# Designing a minibinder for a plasmid maintenance system killer protein

Target, a bacterial plasmid maintenance system killer protein: MIRSFLDKDTEAVWERKFVKKFGPDLSKTAYRKLVVLNAATTLNDLRVPPGNRLEKLVGDRAGQHSIRINDQWRICFTWDATNADDVEIADYH

Starting binder: MSARERRREKAERRLEVLLEEFGFSPAEARRMAAVFLRHGEADAETEEELGEEVREYVRDLRQ

The two are predicted to dock like this:
């Protein structure tokens, strides 16, 4: 389950509020991926659907994971037991 | 229980079935359906509208 967000814009998307920097299309798609993230109880659950392209991140983001929204955007998060923390919609163009 | 509530519960059960068929576990499907229909369904008031949103959601998950 999602326990925390890294920023207010990501939290606003989860609350289905308008976020100018993302616009309506990205916000809708991101919300649908956040619902998948919230439903997961293990990291392995996030391999479904396979388009999530679950990754363990390295370097400056070591300790984080990501799932894909589209070719430009991903959801980054940390994972603790059954929960996602510091959830962020990040630009990965 | 109201007719609106009955329609939402029915749509929730249908969405659970579709999500399980897509490949989600029963527990995941239940949590997804509950959030999607309670949290995000301000615009879908008829059984037909709910059915269309459910199918669109499952289709978009493939992306």
């Amino acid at each position: 389950m999602i326990r925390s967000f890294l920023d207010k814009d990501t939290e606003a998307v989860w609350e289905r509020k308008f976020v100018k920097k993302f616009g309506p299309d990205l916000s809708k798609t991101a919300y649908r991926k956040l619902v998948v993230l919230n439903a997961a109880t293990t990291l392995n659950d996030l391999r479904v659907p396979p388009g999530n392209r679950l990754e363990k991140l390295v370097g400056d983001r070591a300790g984080q994971h990501s799932i894909r929204i589209n070719d430009q955007w991903r959801i980054c998060f940390t994972w603790d037991a059954t929960n996602a923390d510091d959830v962020e919609i990040a630009d990965y163009h | 229980m109201s007719a609106r509530e009955r329609r939402r519960e029915k749509a929730e059960r249908r969405l659970e079935v579709l999500l399980e068929e897509f490949g989600f576990s029963p527990a995941e499907a239940r949590r997804m359906a509950a959030v999607f229909l309670r949290h995000g369904e301000a615009d879908a008031e008829t059984e037909e509208e709910l059915g269309e949103e459910v199918r669109e959601y499952v289709r978009d998950l493939r992306q």

All structures and outcomes here are computed predictions, untested by experiment.

## Helix 2 and its neighbours

Step 1. Is R31W/G40D/E56W a favourable change to the starting binder?

Result: No, it is predicted to be unfavourable, so the start remains the template, meaning the best design so far. There, binder Arg31 and Gly40 hydrogen-bond to target Ala39 and Arg16, and binder Glu56 forms salt bridges with target Lys28 and Arg32. The variant has no reliable placement, and no single replacement can be blamed.

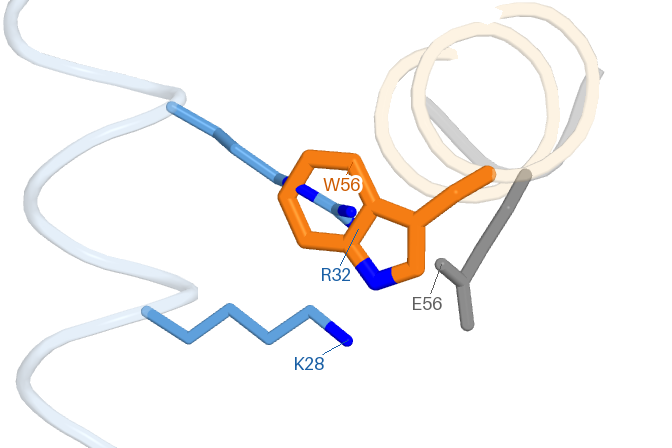
E56W overlaid on the earlier pose, with the old side chain gray, the new one orange, and target Lys28 and Arg32 blue. The close-ups each come from a single predicted structure, whose polar contacts are dashed; only those that persist from model to model count as bonds in the text.

Step 2. How does R31M/Y57H compare with the template?

Result: It is predicted to underperform badly. Binder Arg31 bonds to the backbone of target Ala39, and binder Tyr57 rests against target Arg32. Methionine's side chain cannot donate that bond and histidine offers a smaller ring; either may explain why the variant finds no dependable pose.

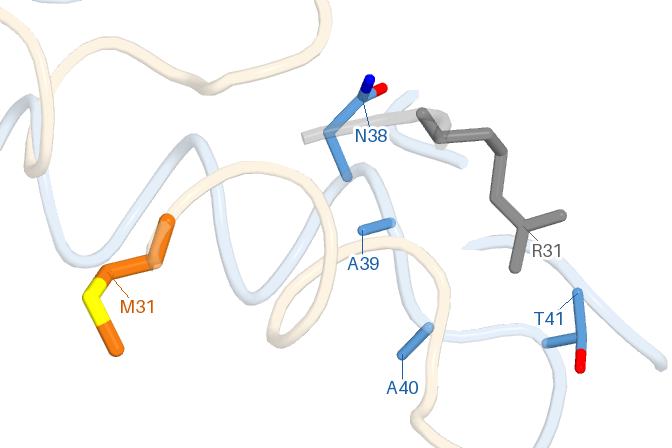
R31M overlaid on the earlier pose, near target Asn38 to Thr41.

Step 3. Is V35Q good or bad for binding?

Result: Good, by prediction, and it enters the template. Binder Val35 packs against target Trp14. Glutamine keeps that contact, reaches the target's own Val35 and hydrogen-bonds to target Tyr31, so its length and polar tip probably both help.

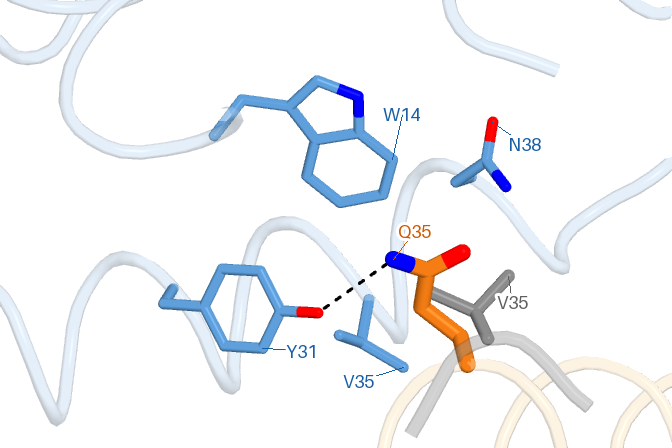
V35Q with target Trp14, Tyr31 and Val35.

Step 4. Is F36N a favourable change?

Result: No, it is predicted to be strongly unfavourable. Binder Phe36 lies against target Arg32, while the asparagine variant cannot be placed reliably. A small amide is probably a poor substitute for the ring's broad surface.

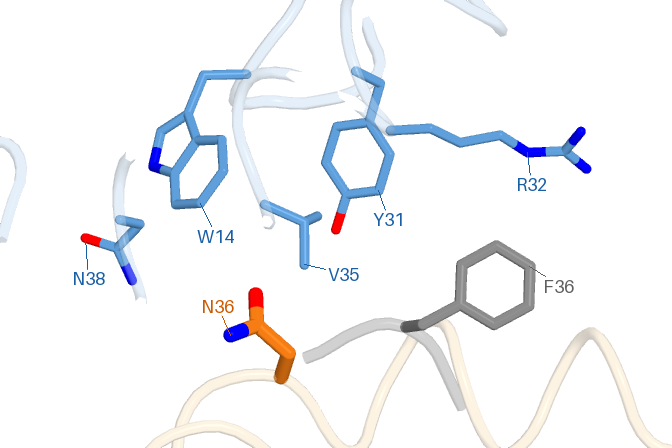
F36N overlaid on the earlier pose, near target Tyr31, Arg32 and Val35.

Step 5. How does R31D fare against the template?

Result: It is expected to fall far short. Aspartate is short and cannot donate binder Arg31's hydrogen bond to the target Ala39 backbone. That loss, or the reversed charge, may be why no clear pose emerges.

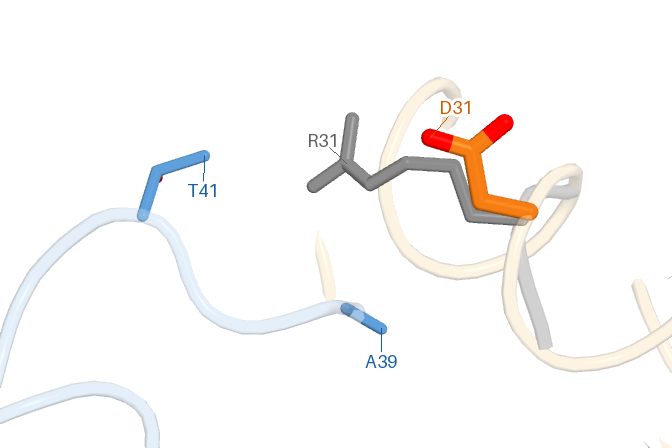
R31D overlaid on the earlier pose, near target Ala39 and Thr41.

Step 6. Good or bad for binding: F24P/R31P?

Result: Very bad, as modelled. Binder Phe24 covers target Val36, Val48 and Pro49 from a loop. The prolines remove both that ring and binder Arg31's side chain, and may distort helix 2. The variant's placement is uncertain, and the effects cannot be separated.

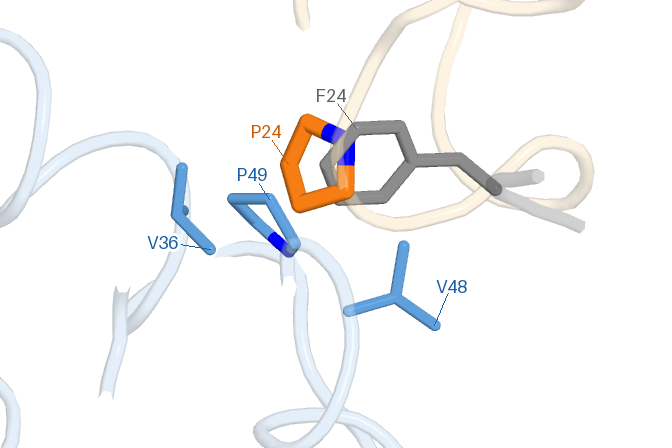
F24P overlaid on the earlier pose, near target Val36, Val48 and Pro49.

## Helix 3 and the loop before it

Step 7. Would A42L/E56D/Y57A favour binding?

Result: No, the prediction is much worse. In the template, binder Ala42 only grazes target Arg16, whereas binder Glu56 and Tyr57 both engage target Arg32. Shortening those two may explain the lack of a settled pose, though the added leucine could also contribute.

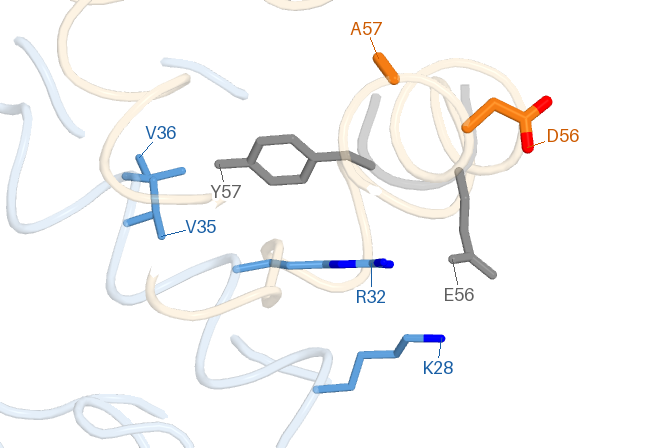
E56D/Y57A overlaid on the earlier pose, near target Lys28, Arg32, Val35 and Val36.

Step 8. How does G40A compare with the template?

Result: It is predicted to match it roughly, and is not kept. Binder Gly40's backbone bond to target Arg16 disappears, as does binder Phe24's contact with target Val36, and alanine makes no lasting contact. Neither lost interaction seems essential.

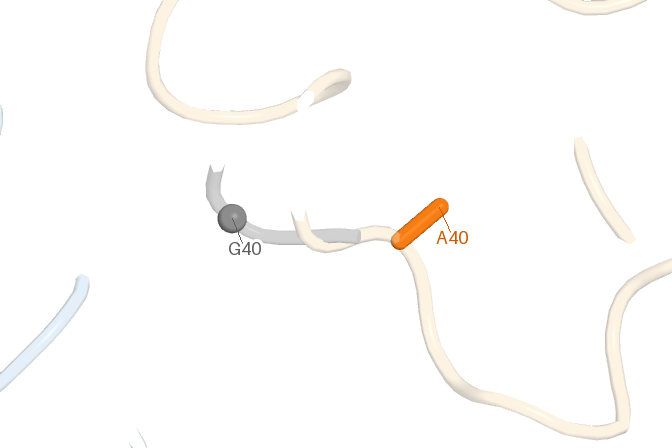
G40A with the earlier binder overlaid on the new pose and no target residue near enough to draw.

Step 9. Is Y57N good or bad for binding?

Result: Very bad, by prediction. Without binder Tyr57 against target Arg32, no trustworthy pose remains. Histidine, alanine and asparagine here all appear in much poorer variants, suggesting that the position needs a large ring.

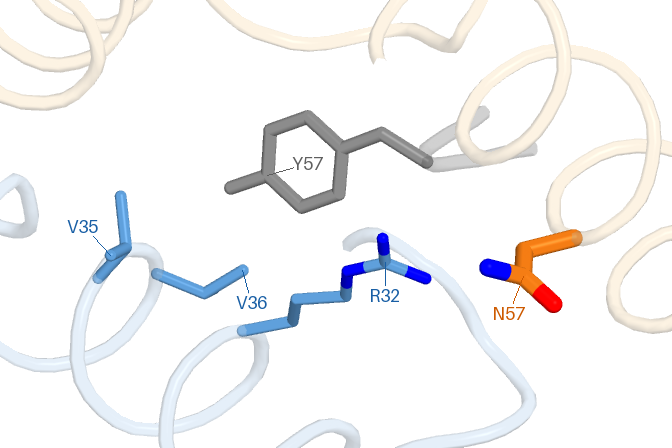
Y57N overlaid on the earlier pose, near target Arg32, Val35 and Val36.

Step 10. Is E41N/E56D/L61I a favourable change?

Result: It is predicted to be neutral, and the template stands. Binder Asn41, like the glutamate, only brushes target Arg16. Binder Asp56 loses the salt bridges to target Lys28 and Arg32. Unlike the loosely touching leucine, binder Ile61 packs against target Arg32 and Val36 and makes a backbone hydrogen bond to target Lys33. Gain and loss may cancel.

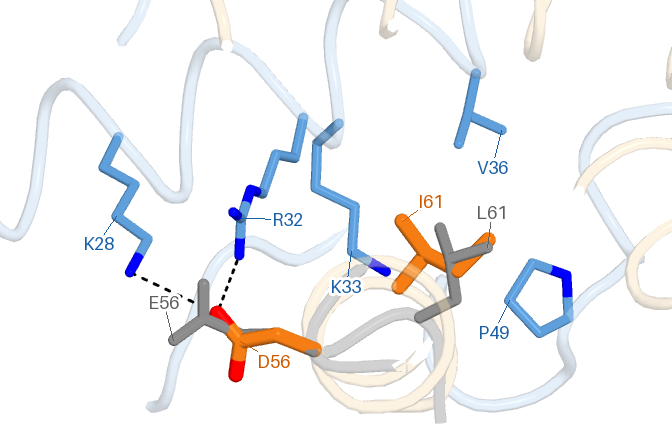
E56D/L61I with target Lys28, Arg32, Lys33 and Val36.

## Around target Val36 and Ala39

Step 11. How does R31E/M32V measure up to the template?

Result: It is expected to do far worse, and no convincing pose emerges. Binder Met32 spans target Val35, Val36 and Ala39, a reach valine probably lacks. Glutamate also removes binder Arg31's hydrogen bond, which step 5 suggests could be damaging enough alone.

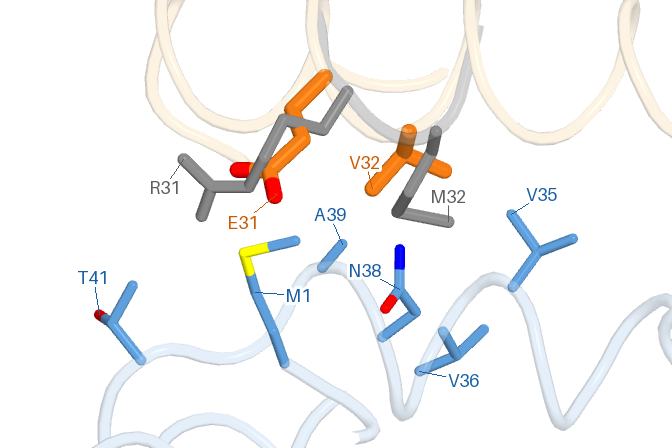
R31E/M32V overlaid on the earlier pose, near target Val35, Val36 and Ala39.

Step 12. Good or bad for binding: L61V?

Result: Good, as modelled, and it joins V35Q in the template. Binder Leu61 only skims the target, while valine packs against target Arg32 and Val36 and makes a backbone hydrogen bond to target Lys33. Binder Glu41 gains packing against target Arg16, Tyr31 and Arg32, while binder Phe22, Phe24 and Gln35 each lose a contact. The smaller side chain may let the binder settle differently.

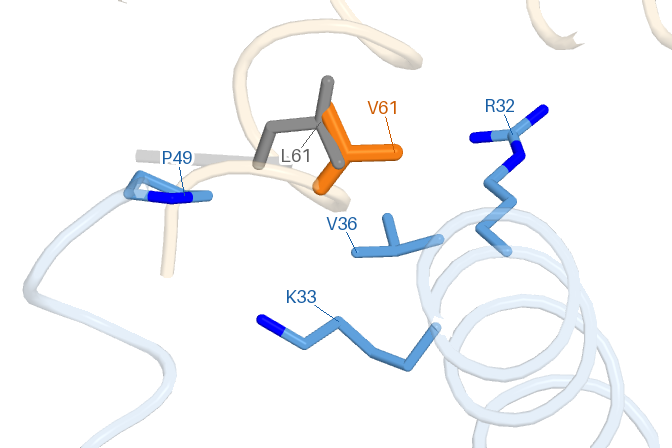
L61V with target Arg32, Lys33, Val36 and Pro49.

Step 13. Would E28H/Y57F favour binding?

Result: Yes, the prediction is favourable, and both are carried forward. Binder Glu28 sits near the like charge of target Asp45. Histidine removes that likely repulsion, hydrogen-bonds to the target Val36 backbone and adds contact with target Ala40. Binder Phe57 stays against target Arg32 and also meets target Val35. Either replacement could drive the gain, which comes despite binder Gln35 losing its bond to target Tyr31.

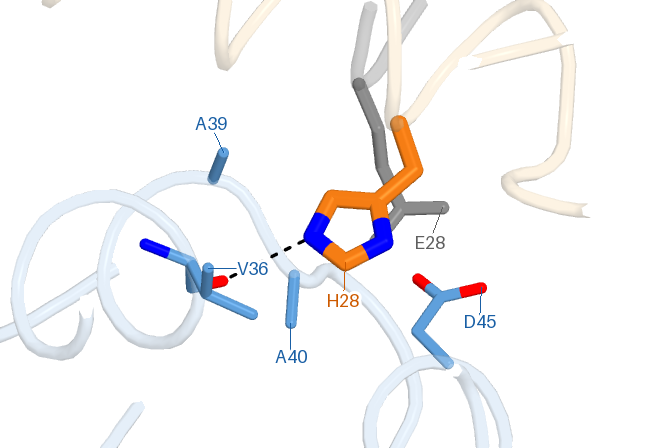
E28H with target Val36, Ala39, Ala40 and Asp45.

Step 14. How does F22L/G40L/V61M compare with the template?

Result: It is predicted to outperform it, and all three are kept. Binder position 22 still only grazes target Val48, and binder Leu40 gives up the backbone bond to target Arg16. Binder Met61 keeps valine's packing and trades the bond to target Lys33 for packing there too. Binder Phe36 gains contact with target Tyr31 and binder Asp60 bonds to target Thr29, while binder Glu41 and Glu56 each lose a salt bridge. These mixed changes single out no cause.

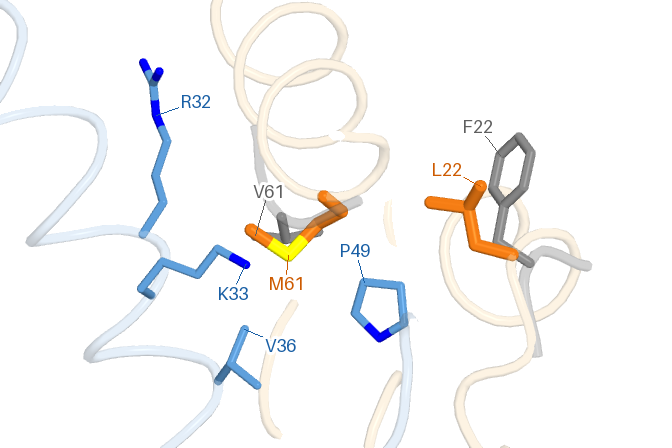
F22L/V61M with target Arg32, Lys33, Val36 and Pro49.

## Near the target's charged side chains

Step 15. Is E41Q good or bad for binding?

Result: Neither, by prediction, so the template keeps Glu41. Both side chains lie against target Arg16, suggesting that the negative charge adds little here.

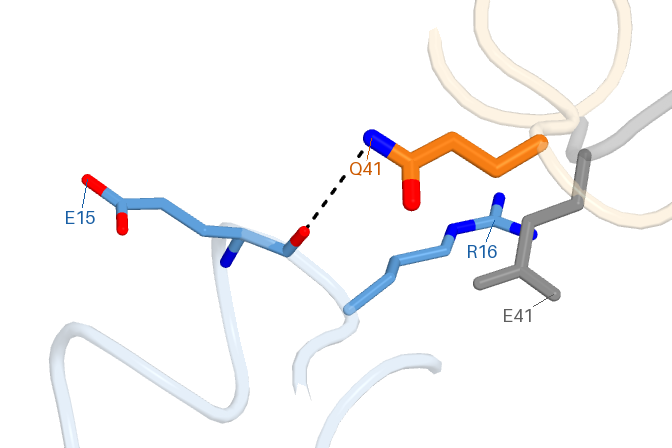
E41Q with target Glu15 and Arg16.

Step 16. Is S25N a favourable change?

Result: It is predicted to be neutral and is not adopted. Binder Ser25 hardly reaches target Asp45, whereas asparagine hydrogen-bonds to it. The new bond may merely replace bonds to water.

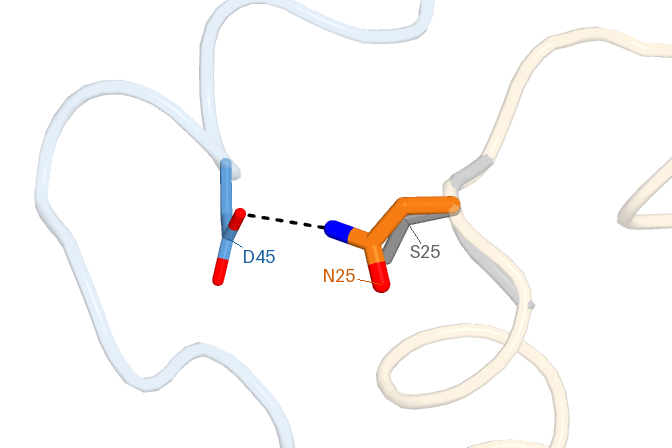
S25N with target Asp45.

Step 17. How does R59E fare against the template?

Result: It is expected to perform about equally, and the template stands. Binder Arg59 lies near the like charge of target Arg32, while glutamate forms no steady contact. Any repulsion relieved is probably weak.

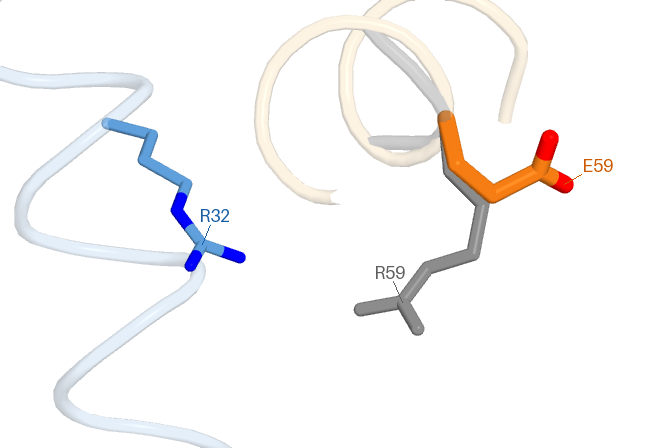
R59E with target Arg32.

## The whole interface

The best design overall comes from step 14. It carries F22L/E28H/V35Q/G40L/Y57F/L61M and is predicted to be far better than the start.

Final binder: MSARERRREKAERRLEVLLEELGFSPAHARRMAAQFLRHLEADAETEEELGEEVREFVRDMRQ

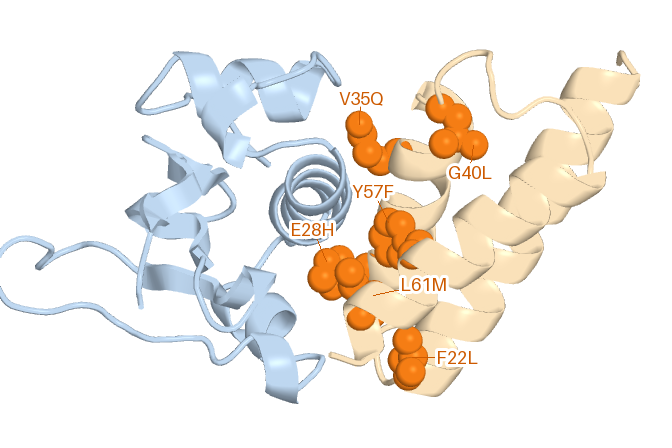
The final complex, with the target pale blue, the binder pale orange and the side chains that differ from the start as orange spheres.

## What this target wants

The predictions favour a binder that surrounds target Arg32. Binder Glu53, Glu56 and Asp60 form salt bridges with it, while Phe57 and Met61 pack against it. Position 57 suits tyrosine or phenylalanine. At 61, valine beats leucine, and methionine belongs to the best combination.

They also favour nonpolar cover, with binder Phe24 on target Val48 and Pro49, binder Met32 across target Val35, Val36 and Ala39, and binder Phe36 on target Tyr31. Of these three, only Phe36 is tested alone. Among polar side chains, they favour binder Gln35 beside target Trp14, and groups that bond to the target's backbone: binder Arg31 and, less certainly, His28.

The predictions argue against replacing binder Arg31, especially with an acid, and against small polar residues at 36 or 57. An acid facing target Asp45 may also be worth avoiding, while adjusting polar contacts at binder positions 25, 41 and 59 is expected to offer little.